# Fitting a two-helix minibinder to a DUF5640 protein

The surface covered by this binder ran from a group of strands and loops, which displayed greasy side chains, to a helical stretch rich in acidic residues. It belonged to a DUF5640 domain-containing protein from Bacilli, and the sequence used may be just one domain of that protein. All structures here were modelled, so every effect on binding should be read as a prediction, not a measurement.

Target sequence: MSCFAFFTIFLLTACGASTQDNLQSQKWNVVATNGEAYTASFGQDTITFTFAGISMGFSYSIDGDVLTMERQDSDEGPISFNIEKNSDEYTFTAQTEDVKDQYGDLTLSEAK

Starting binder: SEEEKEAKKAALASIFLNFTKMIKQYYRERIKEEEDEEEKEELREEKKRILQAIQQIFRAAYNAIN

Predicted complex (target, then binder):
Amino acid sequence: MSCFAFFTIFLLTACGASTQDNLQSQKWNVVATNGEAYTASFGQDTITFTFAGISMGFSYSIDGDVLTMERQDSDEGPISFNIEKNSDEYTFTAQTEDVKDQYGDLTLSEAK
Amino acid sequence: SEEEKEAKKAALASIFLNFTKMIKQYYRERIKEEEDEEEKEELREEKKRILQAIQQIFRAAYNAIN
């Protein structure tokens, strides 16, 4: 009897990953309010931002509607954004003014 | 050679990333020291223009290696 309750809980957990799965499904054009622009590719635990063949890697995790990322080869601490989906776009809003000043708010649209 | 092109690209990437970091650190300190909100916004707009120009310059430099 306990095995069926376990399977039910397992299925509900699987439904909670749709945001990360959608981000991983394609590349994104990123425009930042700090004046920078990139393309982004979401792996399982790493975001790669690319500009003119130059790549920057961040480790990341998503918990609910919060993205936290950290630059892989830097002493900078983790930075966090609130995720909002608007039709076919995502907006990553910086959680602090310092993050907004350094990275900006990000708008992600489908890369073709 | 392809090995020389890749070395130039890696050097260019390092220069771009370090220069961008220096610009962001400079403006972070300048904005932090400024008390007037209007002057802070002028500094943010100046930083934005410089970061955009840096990306344009380095995109051109990177493409010239290919």

In the starting model, the binder's A13, F16 and L17 on helix 1 and R59 and Y62 on helix 2 covered the target's hydrophobic patch, around F51, I54 and M56. The binder's K24, R28 and R44 formed salt bridges with the target's E36, D98 and D101, respectively. Each design was made from, and compared with, the best one so far, called the template.

## F16L

Replacing F16 on helix 1 with leucine lowered predicted affinity. The phenylalanine had rested against the target's F51 and I54, while leucine reached only F51 in this model. Both side chains are hydrophobic, so the patch may prefer the broad face of a ring to a smaller, branched group.

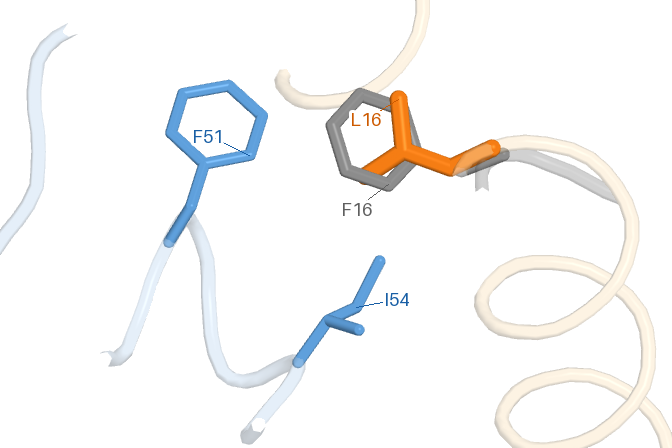
F16L beside the target's F51 and I54, with the old side chain in gray, the new one in orange and target residues in blue. Throughout, dashed lines are the polar contacts of just the one model drawn; a bond that most other predictions lack is treated as absent in the text.

## S14D and I15A

With S14D and I15A together, predicted binding improved, and this design became the template. Neither helix 1 position made lasting contact with the target before or after. The contacts therefore did not explain the gain, and neither replacement could be credited alone.

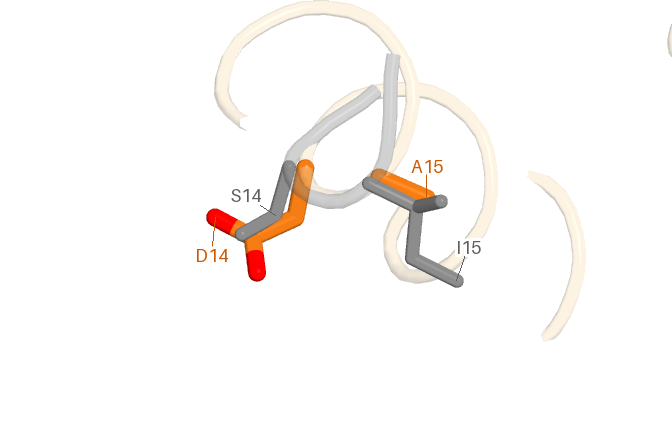
S14D and I15A, with no target residue near enough to draw.

## F16M and K48E

Computed binding went down sharply for F16M with K48E, and no reliable bound arrangement emerged. Flexible methionine replaced the ring that had covered the target's F51 and I54. On helix 2, K48 had lain against the target's N34 and G35, and glutamate reversed its charge near an acidic surface. Either change could have hurt.

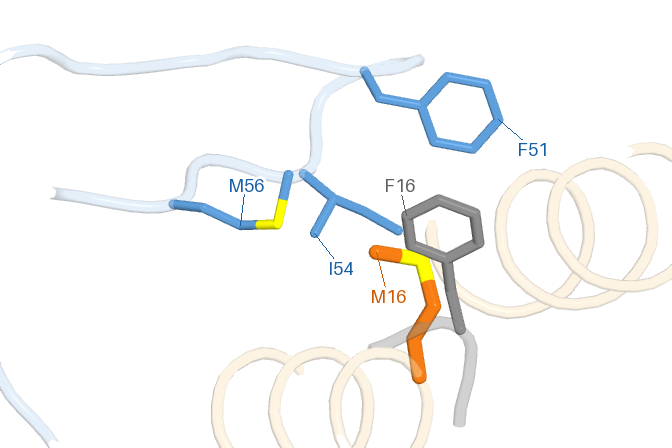
F16M near the target's F51, I54 and M56.

## K8A

K8A left predicted binding essentially unchanged and was not kept. Neither lysine nor alanine at this early position in helix 1 engaged the target, so there was little at the interface to lose.

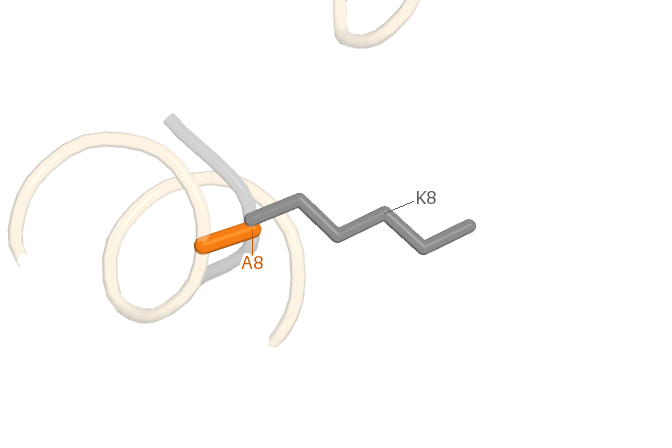
K8A, too far from the target for any of its residues to appear.

## K47L

Predicted affinity was higher with K47L, which joined the template. On helix 2, lysine had donated a hydrogen bond to the backbone of the target's D101, whereas leucine only grazed that residue. Elsewhere, the binder's K24 gained packing against the target's Q102 and a hydrogen bond to it from its own backbone. Leucine, which suits helices, may have let the binder settle better against Q102, outweighing the lost bond.

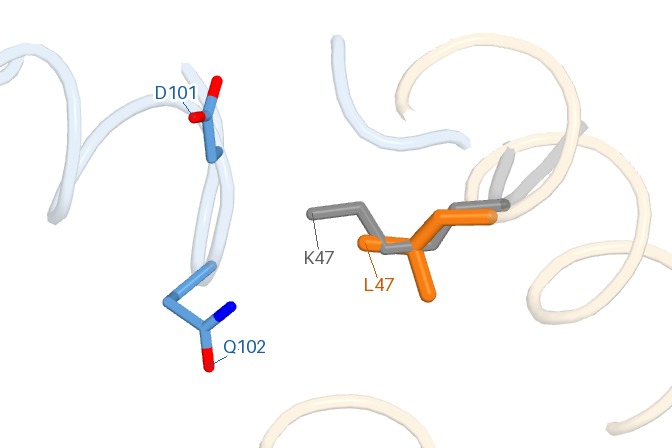
K47L next to the target's D101 and Q102.

## K8A on the updated template

Tried alongside L47, K8A again made no appreciable difference to computed binding. Position 8 remained out of contact with the target, and the template kept its lysine.

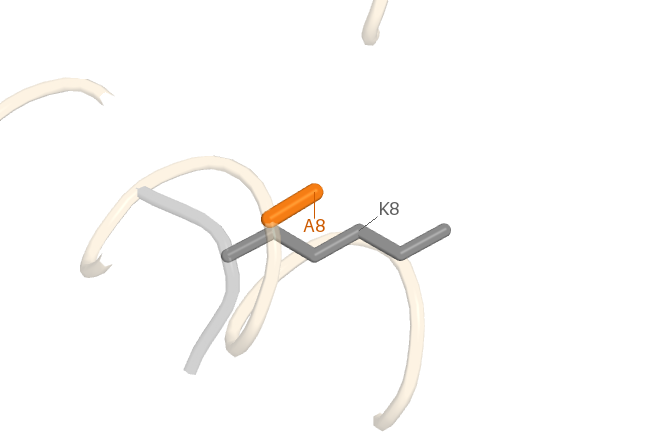
K8A in the updated template, with no target residue within drawing range.

## K24T

K24T greatly reduced predicted binding, leaving the model unable to place the binder with confidence. From helix 1, lysine had formed a salt bridge with the target's E36 while packing against and hydrogen bonding to Q102. Threonine is short and uncharged, and probably could not span that gap. Because this replacement came alone, it was direct evidence that K24 mattered.

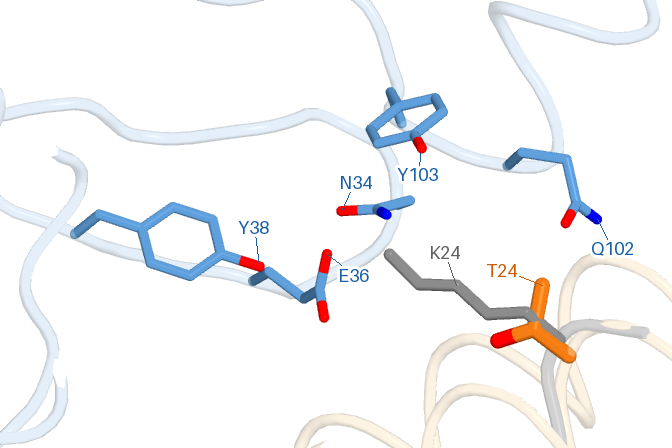
K24T laid onto the earlier design's pose, among the target's N34, E36, Y38, Q102 and Y103.

## Q25R and R44F

The design carrying Q25R and R44F was far inferior by the score. On helix 2, R44 had formed salt bridges with the target's E97 and D101; phenylalanine lay against N34 and D101 but offered no charge. Position 25 on helix 1 merely went from brushing the target's Q102 to brushing D75.

The binder's R28 gained a hydrogen bond to Q102, while the backbone of K24 lost its own. Losing the R44 salt bridges seemed the likeliest cause, though the pair could not be separated.

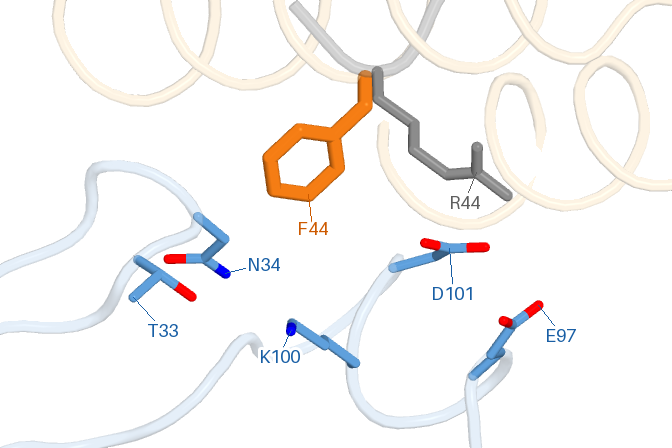
R44F with the target's T33, N34, E97, K100 and D101.

## L47R and R59A

Combining L47R with R59A, both on helix 2, made predicted affinity much lower. Arginine at 47 packed against the target's D101 and restored the hydrogen bond to its backbone. However, the binder's R44 stopped packing there, and K24's backbone lost its bond to the target's Q102. Meanwhile, alanine at 59 kept contact with the target's F51 but gave up A52. Disturbed neighbours, thinner coverage of the patch, or both may have been responsible.

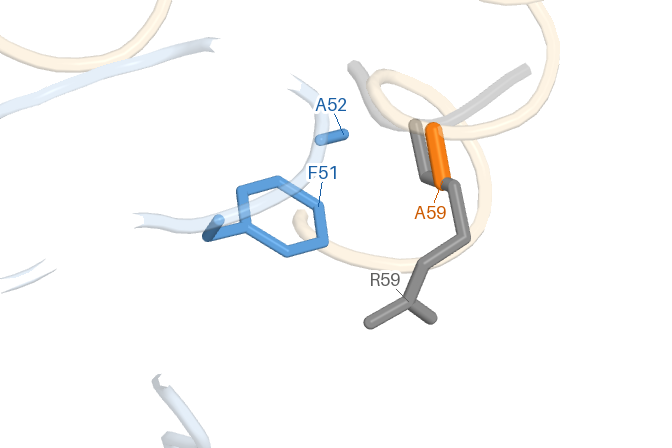
R59A beside the target's F51 and A52.

## R44G and L47Y

Computed binding fell steeply with R44G and L47Y, and the predicted complex was too uncertain to read contacts from. Glycine removed the side chain that had paired with the target's E97 and D101, and it also tends to loosen helices. Tyrosine added bulk where leucine had just skimmed D101. Their separate effects were unknown.

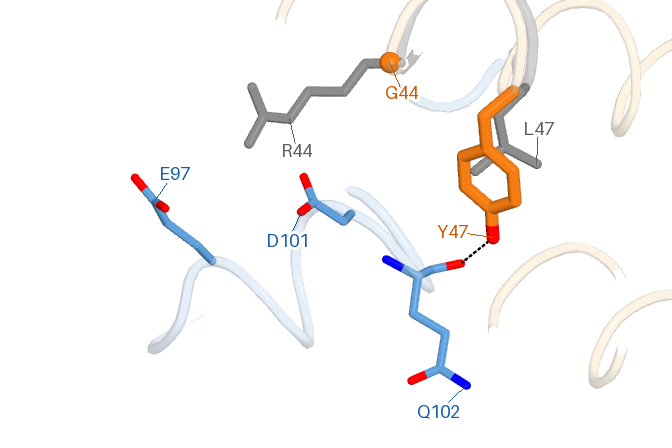
R44G and L47Y near the target's E97, D101 and Q102.

## F16L and Q52L

Predicted binding was heavily reduced when F16L was paired with Q52L. This time L16 touched both F51 and I54 on the target, so leucine could reach them, though perhaps less snugly than a ring. On helix 2, Q52 had packed against the target's G35, which L52 hardly met. These modest contact changes did not fully explain so large a drop.

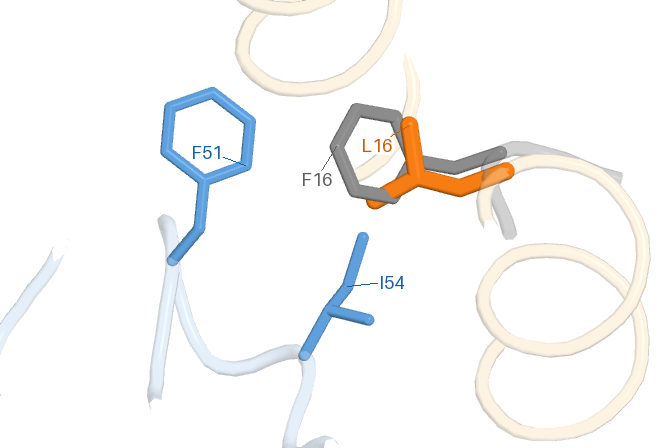
F16L against the target's F51 and I54.

## I31T and R44H

I31T with R44H gave a much lower predicted affinity. Position 31 on helix 1 made only glancing contact with the target's D101 either way. Histidine at 44, shorter than arginine and mostly neutral, lost the salt bridges to E97 and D101 and just brushed the target's T33. Every design that replaced R44 had fared badly, suggesting a need for a long, positive side chain, although each carried a second replacement.

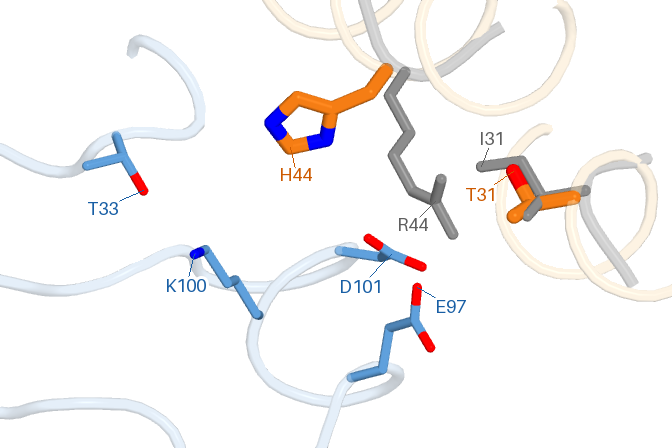
R44H and I31T with the target's T33, E97, K100 and D101.

## F16Y and T20V

Computed binding went up with F16Y and T20V, and both entered the template. Tyrosine preserved the aromatic packing on the target's F51 and I54. One turn along helix 1, valine touched the target's E36 as lightly as threonine had. The pair effectively added a hydroxyl at one position and exchanged one for a methyl at the other. The contacts did not reveal which helped.

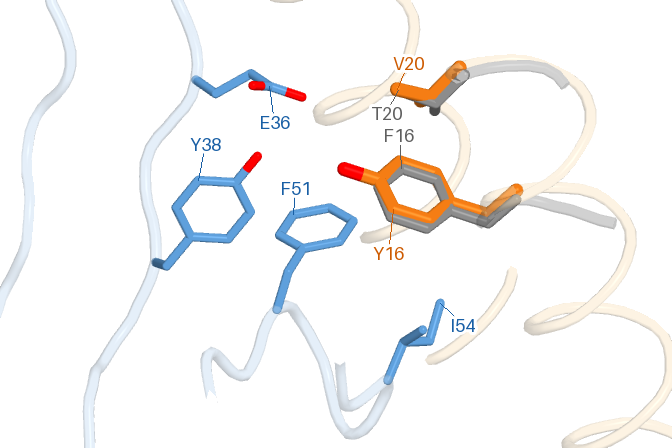
F16Y and T20V near the target's E36, Y38, F51 and I54.

## I57V

Predicted affinity stayed about level with I57V, so isoleucine was retained. This helix 2 position had no persistent contact with the target in either form, and trimming a methyl group appeared to be tolerated.

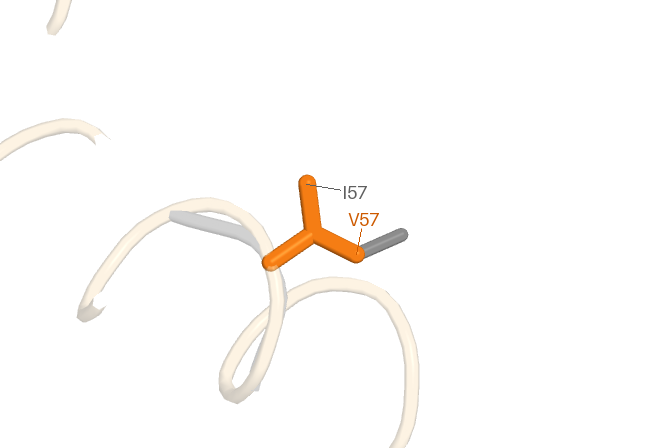
I57V, with no target residue close enough to show.

## K21A and E37K

The design with K21A and E37K was roughly equal by the score and was not adopted. Neither position 21 on helix 1 nor 37 on helix 2 held on to the target, before or after, which probably explained why changing their charges mattered so little.

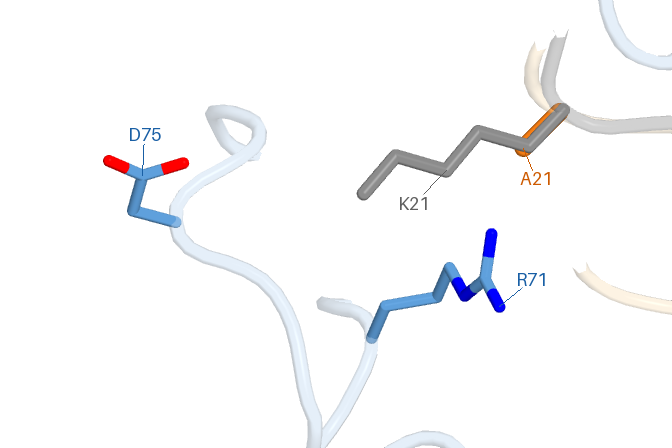
K21A with the target's R71 and D75.

## Y16M and V20K

Y16M and V20K together sent computed binding far down. Methionine still lay against the target's F51 and I54, and K20 even added a salt bridge to the target's E36 and a hydrogen bond to Y38. The contacts alone did not account for the loss. The missing ring may have mattered, or K20 may have paid a price for shedding water and competing with the binder's K24 for E36.

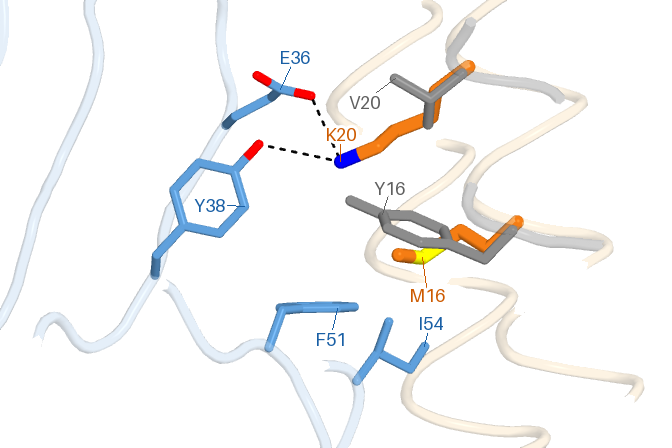
Y16M and V20K among the target's E36, Y38, F51 and I54.

## R28Q and Q55H

Predicted binding was far weaker with R28Q and Q55H, and no trustworthy docking was found. On helix 1, R28 had formed salt bridges with the target's E76 and D98 and had packed and hydrogen bonded with Q102; neutral glutamine cannot form salt bridges. On helix 2, Q55 had lain across the target's E36 and F51 and bonded to the backbone of A37, a fit that histidine's rigid ring might not reproduce. Either loss was a plausible cause.

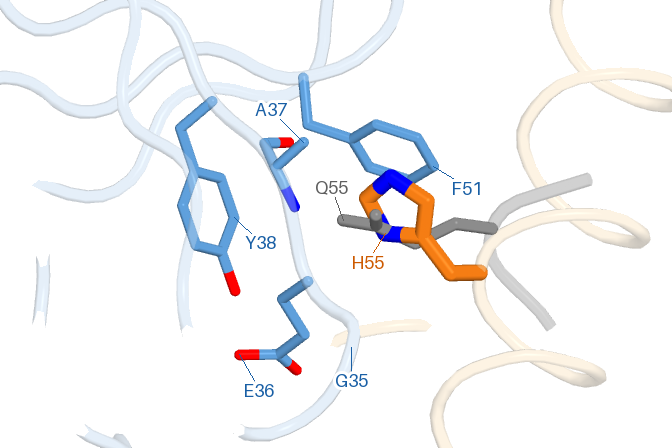
Q55H with the target's G35, E36, A37, Y38 and F51.

## Y16F and R28A

Y16F with R28A was markedly inferior by the score. Phenylalanine kept the packing on the target's F51 and I54. Alanine at 28 still touched the target's Q102, but lost the hydrogen bond to it and the salt bridges to E76 and D98. K24's backbone bond to Q102 also disappeared.

New contacts, from the binder's K21 to the target's S74 and from its I31 to D101, did not compensate. Since F16 had served in earlier templates, R28A was the stronger suspect, though it was never tested alone.

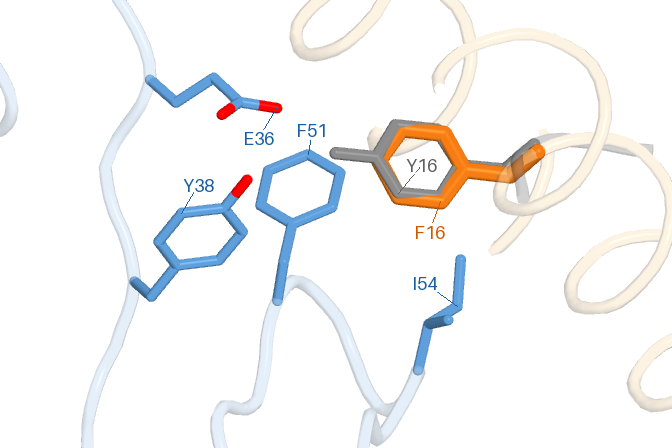
Y16F near the target's E36, Y38, F51 and I54.

## The final design

The best design overall carried S14D, I15A, F16Y, T20V and K47L. Its predicted binding was greatly improved over the start, and its interface was modelled with confidence.

Final binder: SEEEKEAKKAALADAYLNFVKMIKQYYRERIKEEEDEEEKEELREELKRILQAIQQIFRAAYNAIN

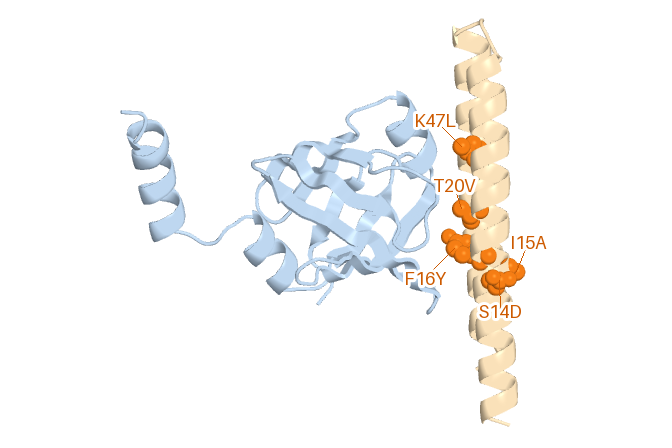
The final complex, with the target in pale blue, the binder in pale orange and side chains that differ from the start as orange spheres.

## What this target wants from a binder

Along the acidic side of the site, the predictions favored long, positive binder side chains: K24 reaching the target's E36 and Q102, R28 reaching E76, D98 and Q102, and R44 reaching E97 and D101. The evidence was firmest for K24, the only one of these replaced alone.

Over the target's F51 and I54, they favored an aromatic ring at binder position 16, with tyrosine paired with V20 doing best. The binder's A13, L17, F58, R59 and Y62 completed the cover of that patch, while K48, L51, Q52 and Q55 lined the target's N34 to A37. Their individual contributions were not isolated. At binder position 47, leucine was preferred to lysine despite making less contact.

The predictions argued against shortening or neutralizing the residues at 24, 28 and 44, and against trading the ring at 16 for leucine or methionine. They also gave no support to adding positive charge wherever an acid lay nearby: the designs with K20 or R47 gained polar contacts, yet both, each with a second replacement, had much lower predicted affinity.